# Nanobody recognition of a MecI-family regulator

The target was a MecI-family transcriptional regulator from an Actinomycetota bacterium, possibly a single domain of the protein.

Target sequence: MAREPVLESAVMATLWDTSVWMTPGDMQPRLPGDLALTTVGTVMSRLWRKGLLIRQKRGRAYEYRPAESREEYTAQRMSEILTAAREPSVALHRFIELLPHRDRRNLRRALEREDS

Starting nanobody: QVQLVESGGGLVQAGGSLRLACIASGRTPEPKLYAWFRQAPGKEREFVAAILVNPGKTNYGESVKGRFTISRDNAKNTVYLQMNRLKPEDTAVYFCAASVRFYFRVRKEELYQFWGQGTQVTVSS

The predicted pose of the binder on its target:
């Protein structure tokens, strides 16, 4: 059986890559392995309960899409990691030191827009 | 599982004020985002206001900006909506909603997994 975090990641990656609403039936053939439809449905419902997917009715089934883009999800994960640090200001400073000059410039421009 | 109970609705004269409360109970998952929506008879549900649990950042619908204030009391797990300068067009059932994630866009009702039953607000002229 596929482990739950691996399967959740595969579902999210597929949905981010396709840009369309998908039912568990639409998802099932796109996942590795020989997964039961009910397993796919359970995983997608769980992702919805975690707030990673939004859903709407399509006949008797739900169809799903990501709640946010891959980049928005990544930004939230970065924020969670940063705020979990013992000294977030130090962690942030060290993170900025790792950035290429172009990314530092883009960050500076983004901060200037936030301040205006 | 999260449960939301609204209170504080009622009848108020135009120009008046009313304060709604939404008490959150249940421990897991802990919500990161709370919102108020409202629905007038025959209309679609409308976003009113949202608050992120941390850092407390707020978002307001255009029709209520400057008149309504959303706030949260961490100690009581309660979210408030202070409604000032009420108008007859504010008459609606007000729903508290919660999400287990924060989002960069908060106004879509699909983002919220938990909903209260609603409380009626009626503004008479």
């Amino acid at each position: 059986m596929a482990r739950e975090p691996v399967l959740e990641s595969a579902v999210m990656a597929t949905l981010w890559d396709t840009s369309v609403w998908m039912t568990p039936g639409d998802m099932q053939p796109r996942l590795p392995g020989d997964l039961a439809l009910t397993t796919v449905g359970t995983v997608m419902s769980r992702l919805w309960r975690k707030g990673l997917l939004i859903r709407q009715k399509r006949g008797r089934a739900y169809e799903y899409r990501p709640a946010e883009s891959r980049e928005e999800y990544t930004a939230q994960r970065m924020s969670e990691i940063l705020t979990a640090a013992r000294e977030p200001s130090v962690a942030l400073h060290r993170f900025i030191e790792l950035l290429p000059h172009r990314d530092r410039r883009n960050l500076r421009r983004a901060l200037e827009r936030e301040d205006s | 599982q999260v449960q939301l109970v609204e209170s504080g609705g009622g009848l108020v004269q135009a120009g008046g004020s009313l304060r709604l409360a939404c008490i959150a109970s249940g421990r897991t998952p802990e919500p990161k985002l709370y919102a108020w929506f409202r629905q007038a008879p025959g209309k679609e549900r409308e976003f009113v206001a949202a608050i992120l649990v941390n850092p407390g950042k707020t978002n307001y619908g255009e029709s209520v900006k400057g008149r309504f204030t959303i706030s949260r009391d961490n100690a009581k797990n309660t979210v408030y909506l202070q409604m000032n300068r009420l108008k007859p067009e504010d008459t609606a059932v007000y729903f508290c909603a919660a999400s287990v994630r924060f989002y960069f866009r908060v106004r879509k009702e699909e983002l919220y997994q938990f909903w209260g039953q609603g409380t009626q607000v009626t503004v008479s002229s």

The site spanned two helical stretches of the target, Trp48 to Lys50 and Glu72 to Glu80, along with strand residue Ile54 and loop residues Gly51, Leu52, Ala67 and Glu68. The nanobody approached it through CDR3, its third binding loop. Numbering is sequential along each chain and follows no antibody scheme. All structures and binding effects were predicted by computation, and none was measured experimentally.

Each trial was compared with the baseline, the best design up to that point.

## Trial 1: Y103A

Y103A was predicted to weaken binding greatly. In CDR3, Tyr103 had hydrogen-bonded to the backbone of target Gly51 and rested against target Ala67 and Glu68. Alanine has neither the hydroxyl nor the ring, which probably explains why the variant could not be placed reliably on the target.

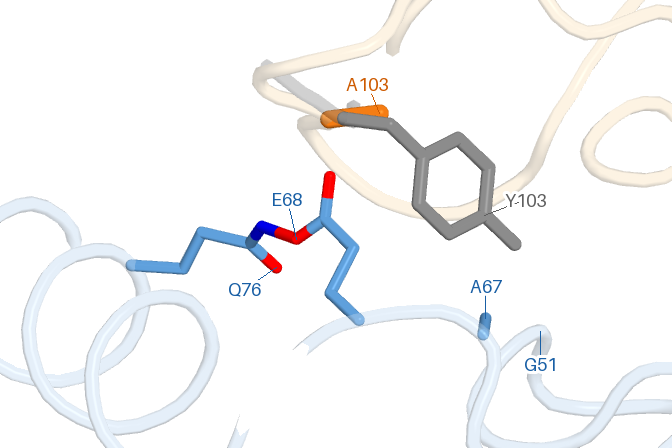
Y103A near target Gly51, Ala67 and Glu68, with the old side chain gray, the new one orange and target residues blue. Here and below, any dashes link polar atoms that lie close in one sampled model; the text follows the consensus of the predictions, so the two can differ.

## Trial 2: V100L/F102R

V100L/F102R was predicted to strengthen binding and became the baseline. In CDR3, Leu100 lay against target Lys50, as valine had. Where Phe102 had leaned on target Gln76, Arg102 made a backbone hydrogen bond to it and another hydrogen bond to target Ser79, plausibly a better match for this polar helix face.

Nanobody Phe104 gained contact with target Gln76, and nanobody Gln113 with target Arg49, while nanobody Arg101 lost its hydrogen bond to Gln76. This trial alone could not apportion the gain between the substitutions.

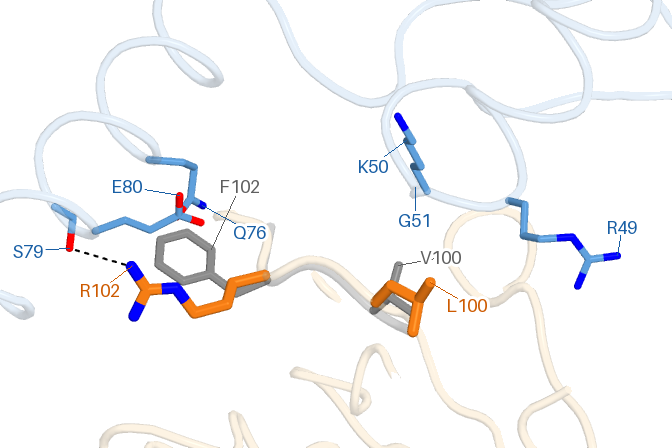
V100L/F102R near target Lys50, Gln76 and Ser79.

## Trial 3: F114I

F114I left computed binding essentially unchanged and was not kept. Neither side chain at this CDR3 position touched the target steadily, and the loss of contact between nanobody Gln113 and target Arg49 had no evident cost.

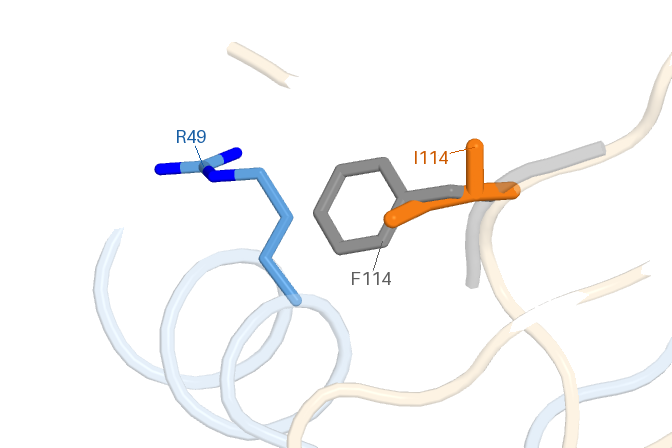
F114I near target Arg49.

## Trial 4: Y103S/F104R

With Y103S/F104R, computed binding went down sharply. Nanobody Phe104 had hydrogen-bonded through its backbone to target Glu68 and lain against target Glu72, Ala75 and Gln76. The variant had no dependable pose. Removing adjacent aromatic rings probably cost close packing, and serine is likely too short to reproduce tyrosine's bond to target Gly51.

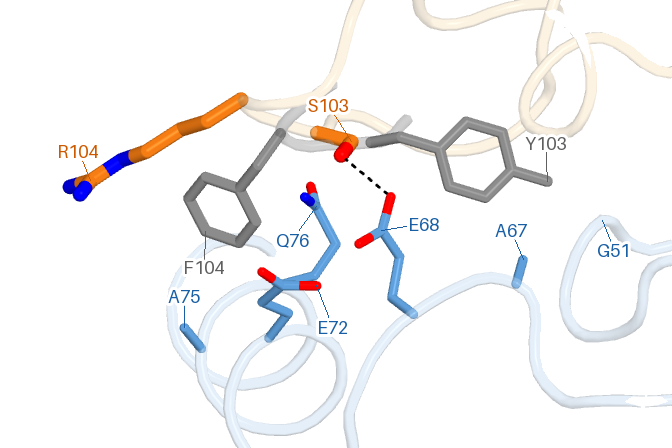
Y103S/F104R near target Gly51, Glu68, Glu72 and Ala75.

## Trial 5: R102I/Y103S

R102I/Y103S came out far behind in the prediction, and its binding geometry was uncertain. Isoleucine's side chain cannot hydrogen-bond to target Ser79, and serine offers little surface to target Ala67 and Glu68. Either loss, or both, could have been responsible.

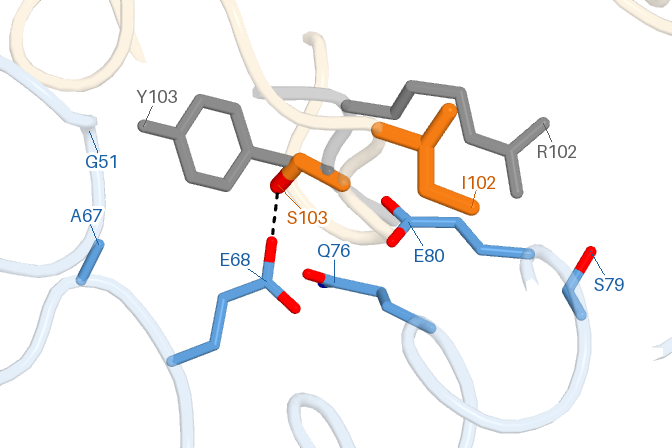
R102I/Y103S near target Ala67, Glu68, Gln76 and Ser79.

## Trial 6: R101Y/E110I

The predicted effect of R101Y/E110I was strongly negative. In CDR3, Arg101 had nestled against target Lys50, Gly51, Leu52 and Tyr73, and Glu110 against target Ile54. No reliable arrangement emerged for the variant. A rigid ring may fit poorly where flexible arginine lay, although the substitutions were not tested separately.

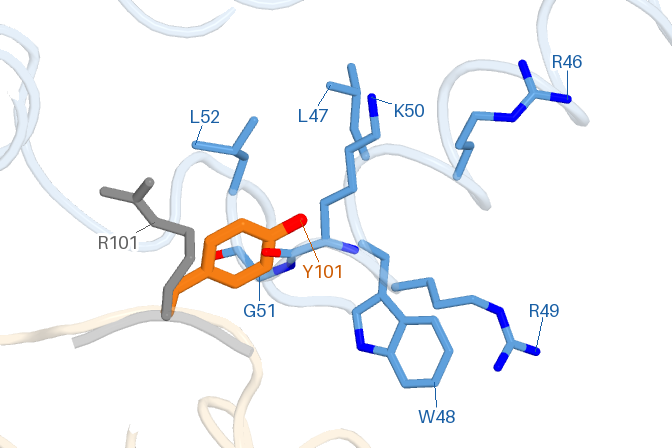
R101Y, laid onto the earlier design's pose, near target Lys50, Gly51 and Leu52.

## Trial 7: L111M

L111M was predicted to boost binding and was carried into the baseline. In CDR3, Leu111 had only grazed target Ile54 and Ala67, whereas Met111 settled against Ala67. Nanobody Phe114 also gained contact with target Arg49. Methionine's longer, unbranched chain probably reached a small nonpolar surface that leucine could not cover well.

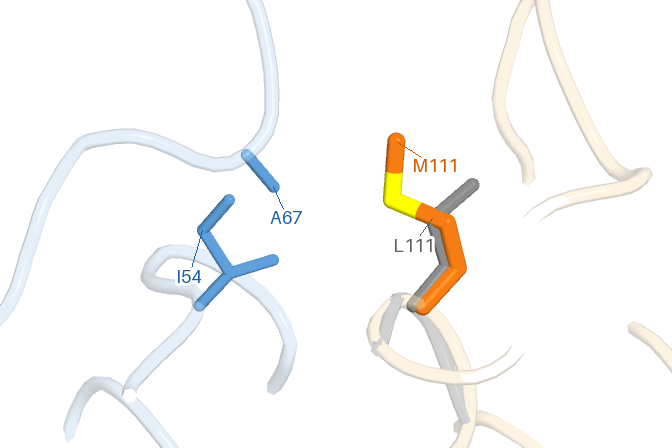
L111M near target Ile54 and Ala67.

## Trial 8: R101K/R102K

R101K/R102K was predicted to diminish binding severely, leaving no trustworthy pose. Both positive charges remained, so charge alone appeared insufficient. Lysine lacks arginine's flat guanidinium group, which may have supported the fit around target Gly51 and Tyr73, the hydrogen bonds to target Gln76 and Ser79, or both.

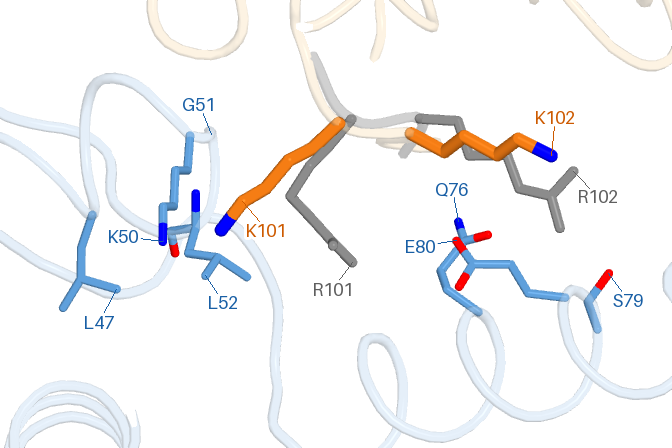
R101K/R102K, laid onto the earlier design's pose, near target Gly51, Leu52, Gln76 and Ser79.

## Trial 9: L100W

L100W sent computed binding steeply down. Tryptophan still met target Lys50, as leucine had, but nanobody Phe114 lost contact with target Arg49. The bulky indole may have disturbed the loop, though the contacts hardly explain so large a decline.

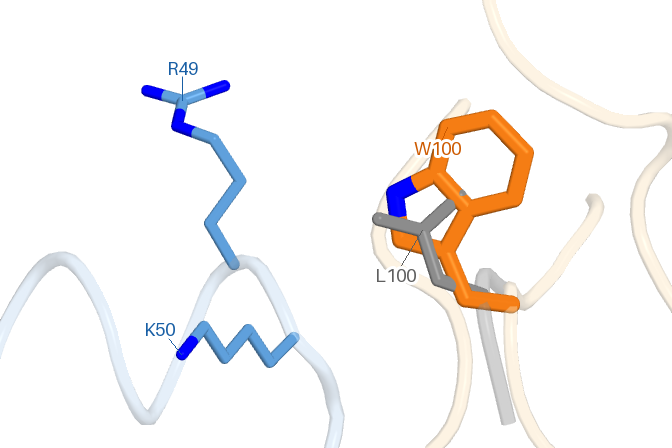
L100W near target Arg49 and Lys50.

## Trial 10: R101I/F104L

R101I/F104L was predicted to weaken binding greatly, and the variant could not be positioned with confidence. Isoleucine lacks the reach with which arginine had spanned target Lys50 and Tyr73, while leucine lacks the flat face phenylalanine had offered the helix around target Ala75. Hydrophobicity apparently could not replace shape at one or both positions.

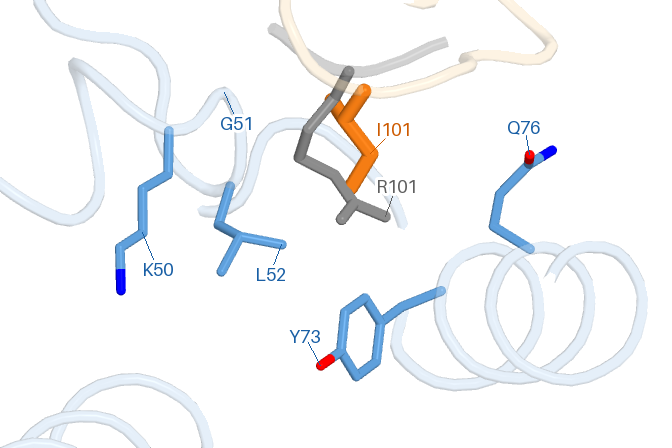
R101I near target Lys50, Gly51, Leu52 and Tyr73.

## Trial 11: R102N/Q113Y

For R102N/Q113Y, the predicted effect was heavily negative, and the pose was unresolved. Asparagine may be too short to preserve arginine's bonds to target Gln76 and Ser79. Tyrosine may also have crowded target Trp48 and Arg49, where Gln113 of CDR3 had rested.

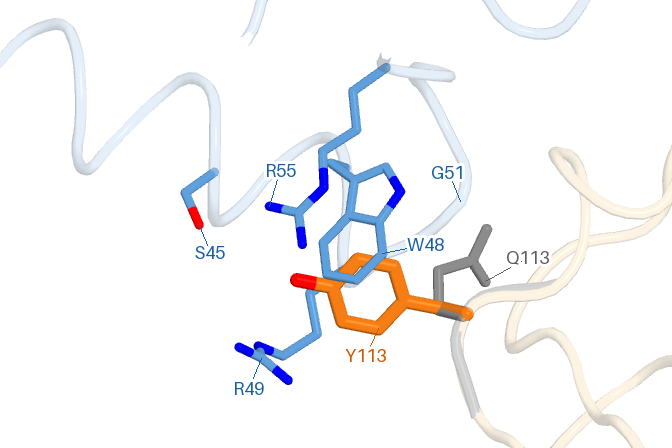
Q113Y, laid onto the earlier design's pose, near target Trp48 and Arg49.

## Trial 12: F104E/R105S

F104E/R105S fell far behind in the prediction. In the baseline, Arg105 of CDR3 formed a salt bridge with target Glu72. Ser105 made no lasting contact, and Glu104 replaced aromatic packing with a negative charge near that same glutamate, probably turning attraction into repulsion. Nanobody Arg102 also lost its hydrogen bond to target Gln76.

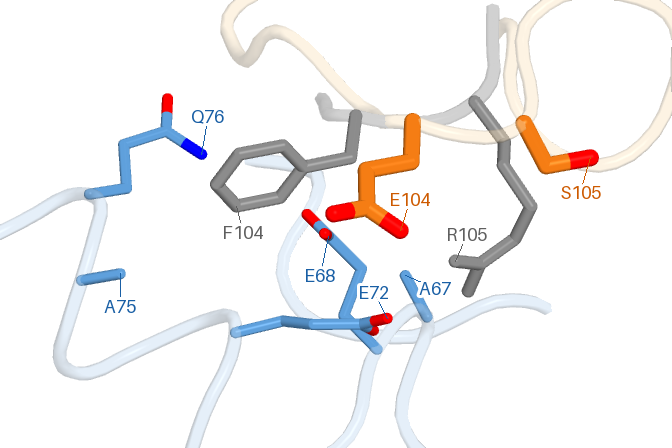
F104E/R105S near target Glu68, Glu72 and Ala75.

## Trial 13: R102V/M111V

Computed binding dropped sharply with R102V/M111V. Nanobody Val102 merely brushed target Glu68 and Gln76, without arginine's hydrogen bonds, and Val111 left target Ala67 and only skimmed target Ile54. Nanobody Leu100 and Phe114 also parted from target Lys50 and Arg49, respectively, suggesting that the shorter side chains loosened the loop's wider fit.

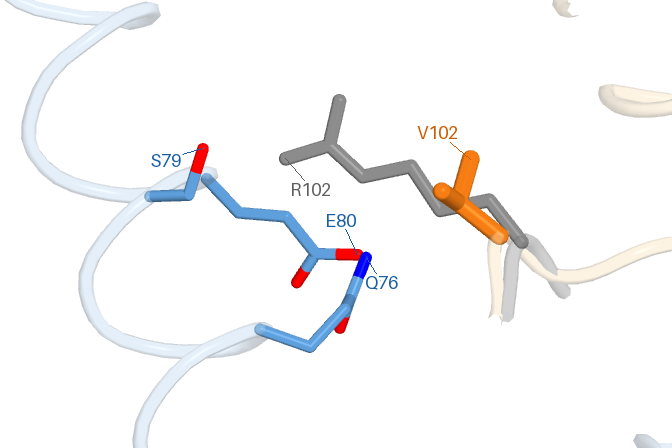
R102V near target Gln76, Ser79 and Glu80.

## Trial 14: Y103H

Y103H came out about level in the prediction and was not adopted. Histidine exchanged tyrosine's contacts for a hydrogen bond to target Glu68. Nanobody Arg105 gained a salt bridge to that glutamate and a hydrogen bond to the backbone of target Ala67.

Meanwhile, Lys32 of CDR1 lost its salt bridge to target Glu80, and nanobody Phe104 lost contact with target Ala75. Another polar aromatic ring thus seemed acceptable, with gains and losses roughly cancelling.

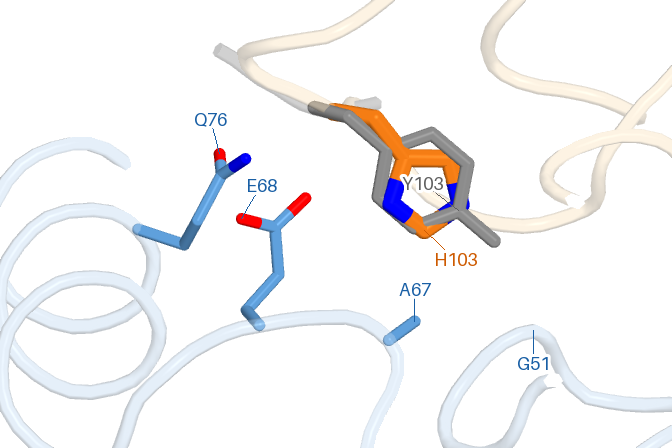
Y103H near target Gly51, Ala67 and Glu68.

## Trial 15: R102F

R102F, a return to the starting residue, was predicted to weaken binding. Phenylalanine lay against target Gln76 and Glu80 and made a backbone hydrogen bond to Gln76, but the bond to target Ser79 disappeared.

Nanobody Arg101 regained its bond to Gln76, and nanobody Tyr103 and Phe104 gained packing against target Gly51 and Glu68, respectively. However, Phe104 left Gln76, and nanobody Phe114 left target Arg49. This single substitution isolated arginine's advantage, plausibly its polar bonding.

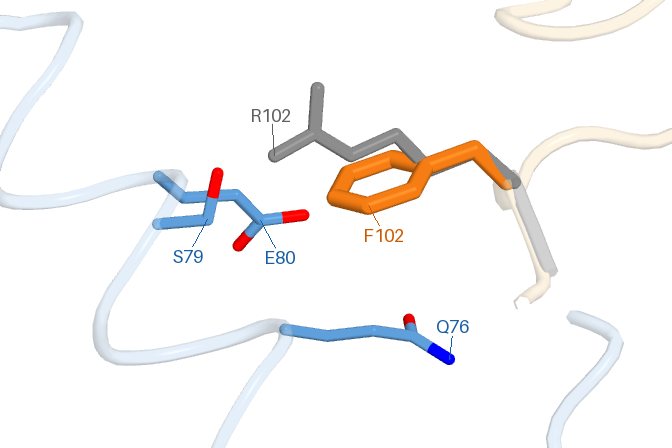
R102F near target Gln76, Ser79 and Glu80.

## Trial 16: P55S/F104R

P55S/F104R was predicted to diminish binding greatly. Position 55, in CDR2, had no stable target contact before or after. Nanobody Arg104 touched target Glu72 and formed a salt bridge with it, but lost the backbone bond to target Glu68 and the packing against target Ala75 and Gln76. Nanobody Arg102 also lost its bond to Gln76. The new charge pair apparently could not compensate, although removing proline may have contributed.

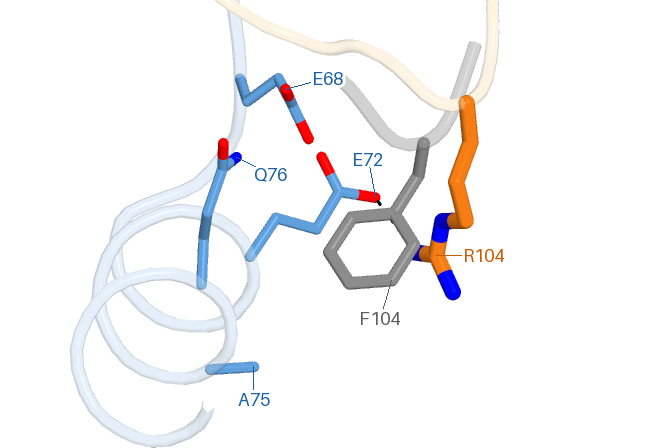
F104R near target Glu68, Glu72, Ala75 and Gln76.

## The final design

The best design carried V100L/F102R/L111M. It came out far ahead of the starting nanobody in the prediction, with a confidently modelled interface.

Final nanobody: QVQLVESGGGLVQAGGSLRLACIASGRTPEPKLYAWFRQAPGKEREFVAAILVNPGKTNYGESVKGRFTISRDNAKNTVYLQMNRLKPEDTAVYFCAASLRRYFRVRKEEMYQFWGQGTQVTVSS

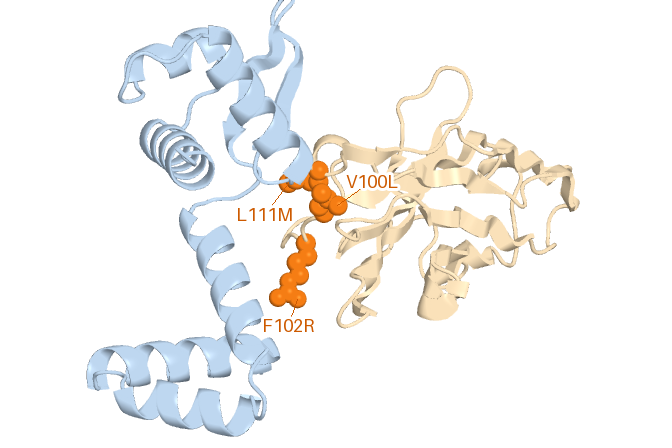
The final complex, with the target pale blue, the nanobody pale orange and side chains that differ from the start as orange spheres.

## What the target wants from a binder

The predictions favored a CDR3 centered on two arginines and two aromatic rings. Arg101 fitted against target Lys50 to Leu52 and Tyr73, and Arg102 hydrogen-bonded to target Gln76 and Ser79. Position 103 suited a polar ring, tyrosine or histidine, beside target Glu68, while Phe104 covered the helix around target Ala75. Support for Arg101 and Phe104 came only from paired substitutions.

Around this center, the predictions favored flexible methionine at 111 and a moderately sized aliphatic residue at 100. Nanobody Lys32 and Arg105 supplied positive partners for target Glu80 and Glu72, while nanobody Glu110, Gln113 and Phe114 rested on the target's Ile54, Trp48 and Arg49 patch.

The predictions disfavored small residues at 103, tryptophan at 100, lysines in place of the arginine pair, and variants that put either charge at 104. Reach, shape and hydrogen bonding appeared to matter more than complementary charge alone.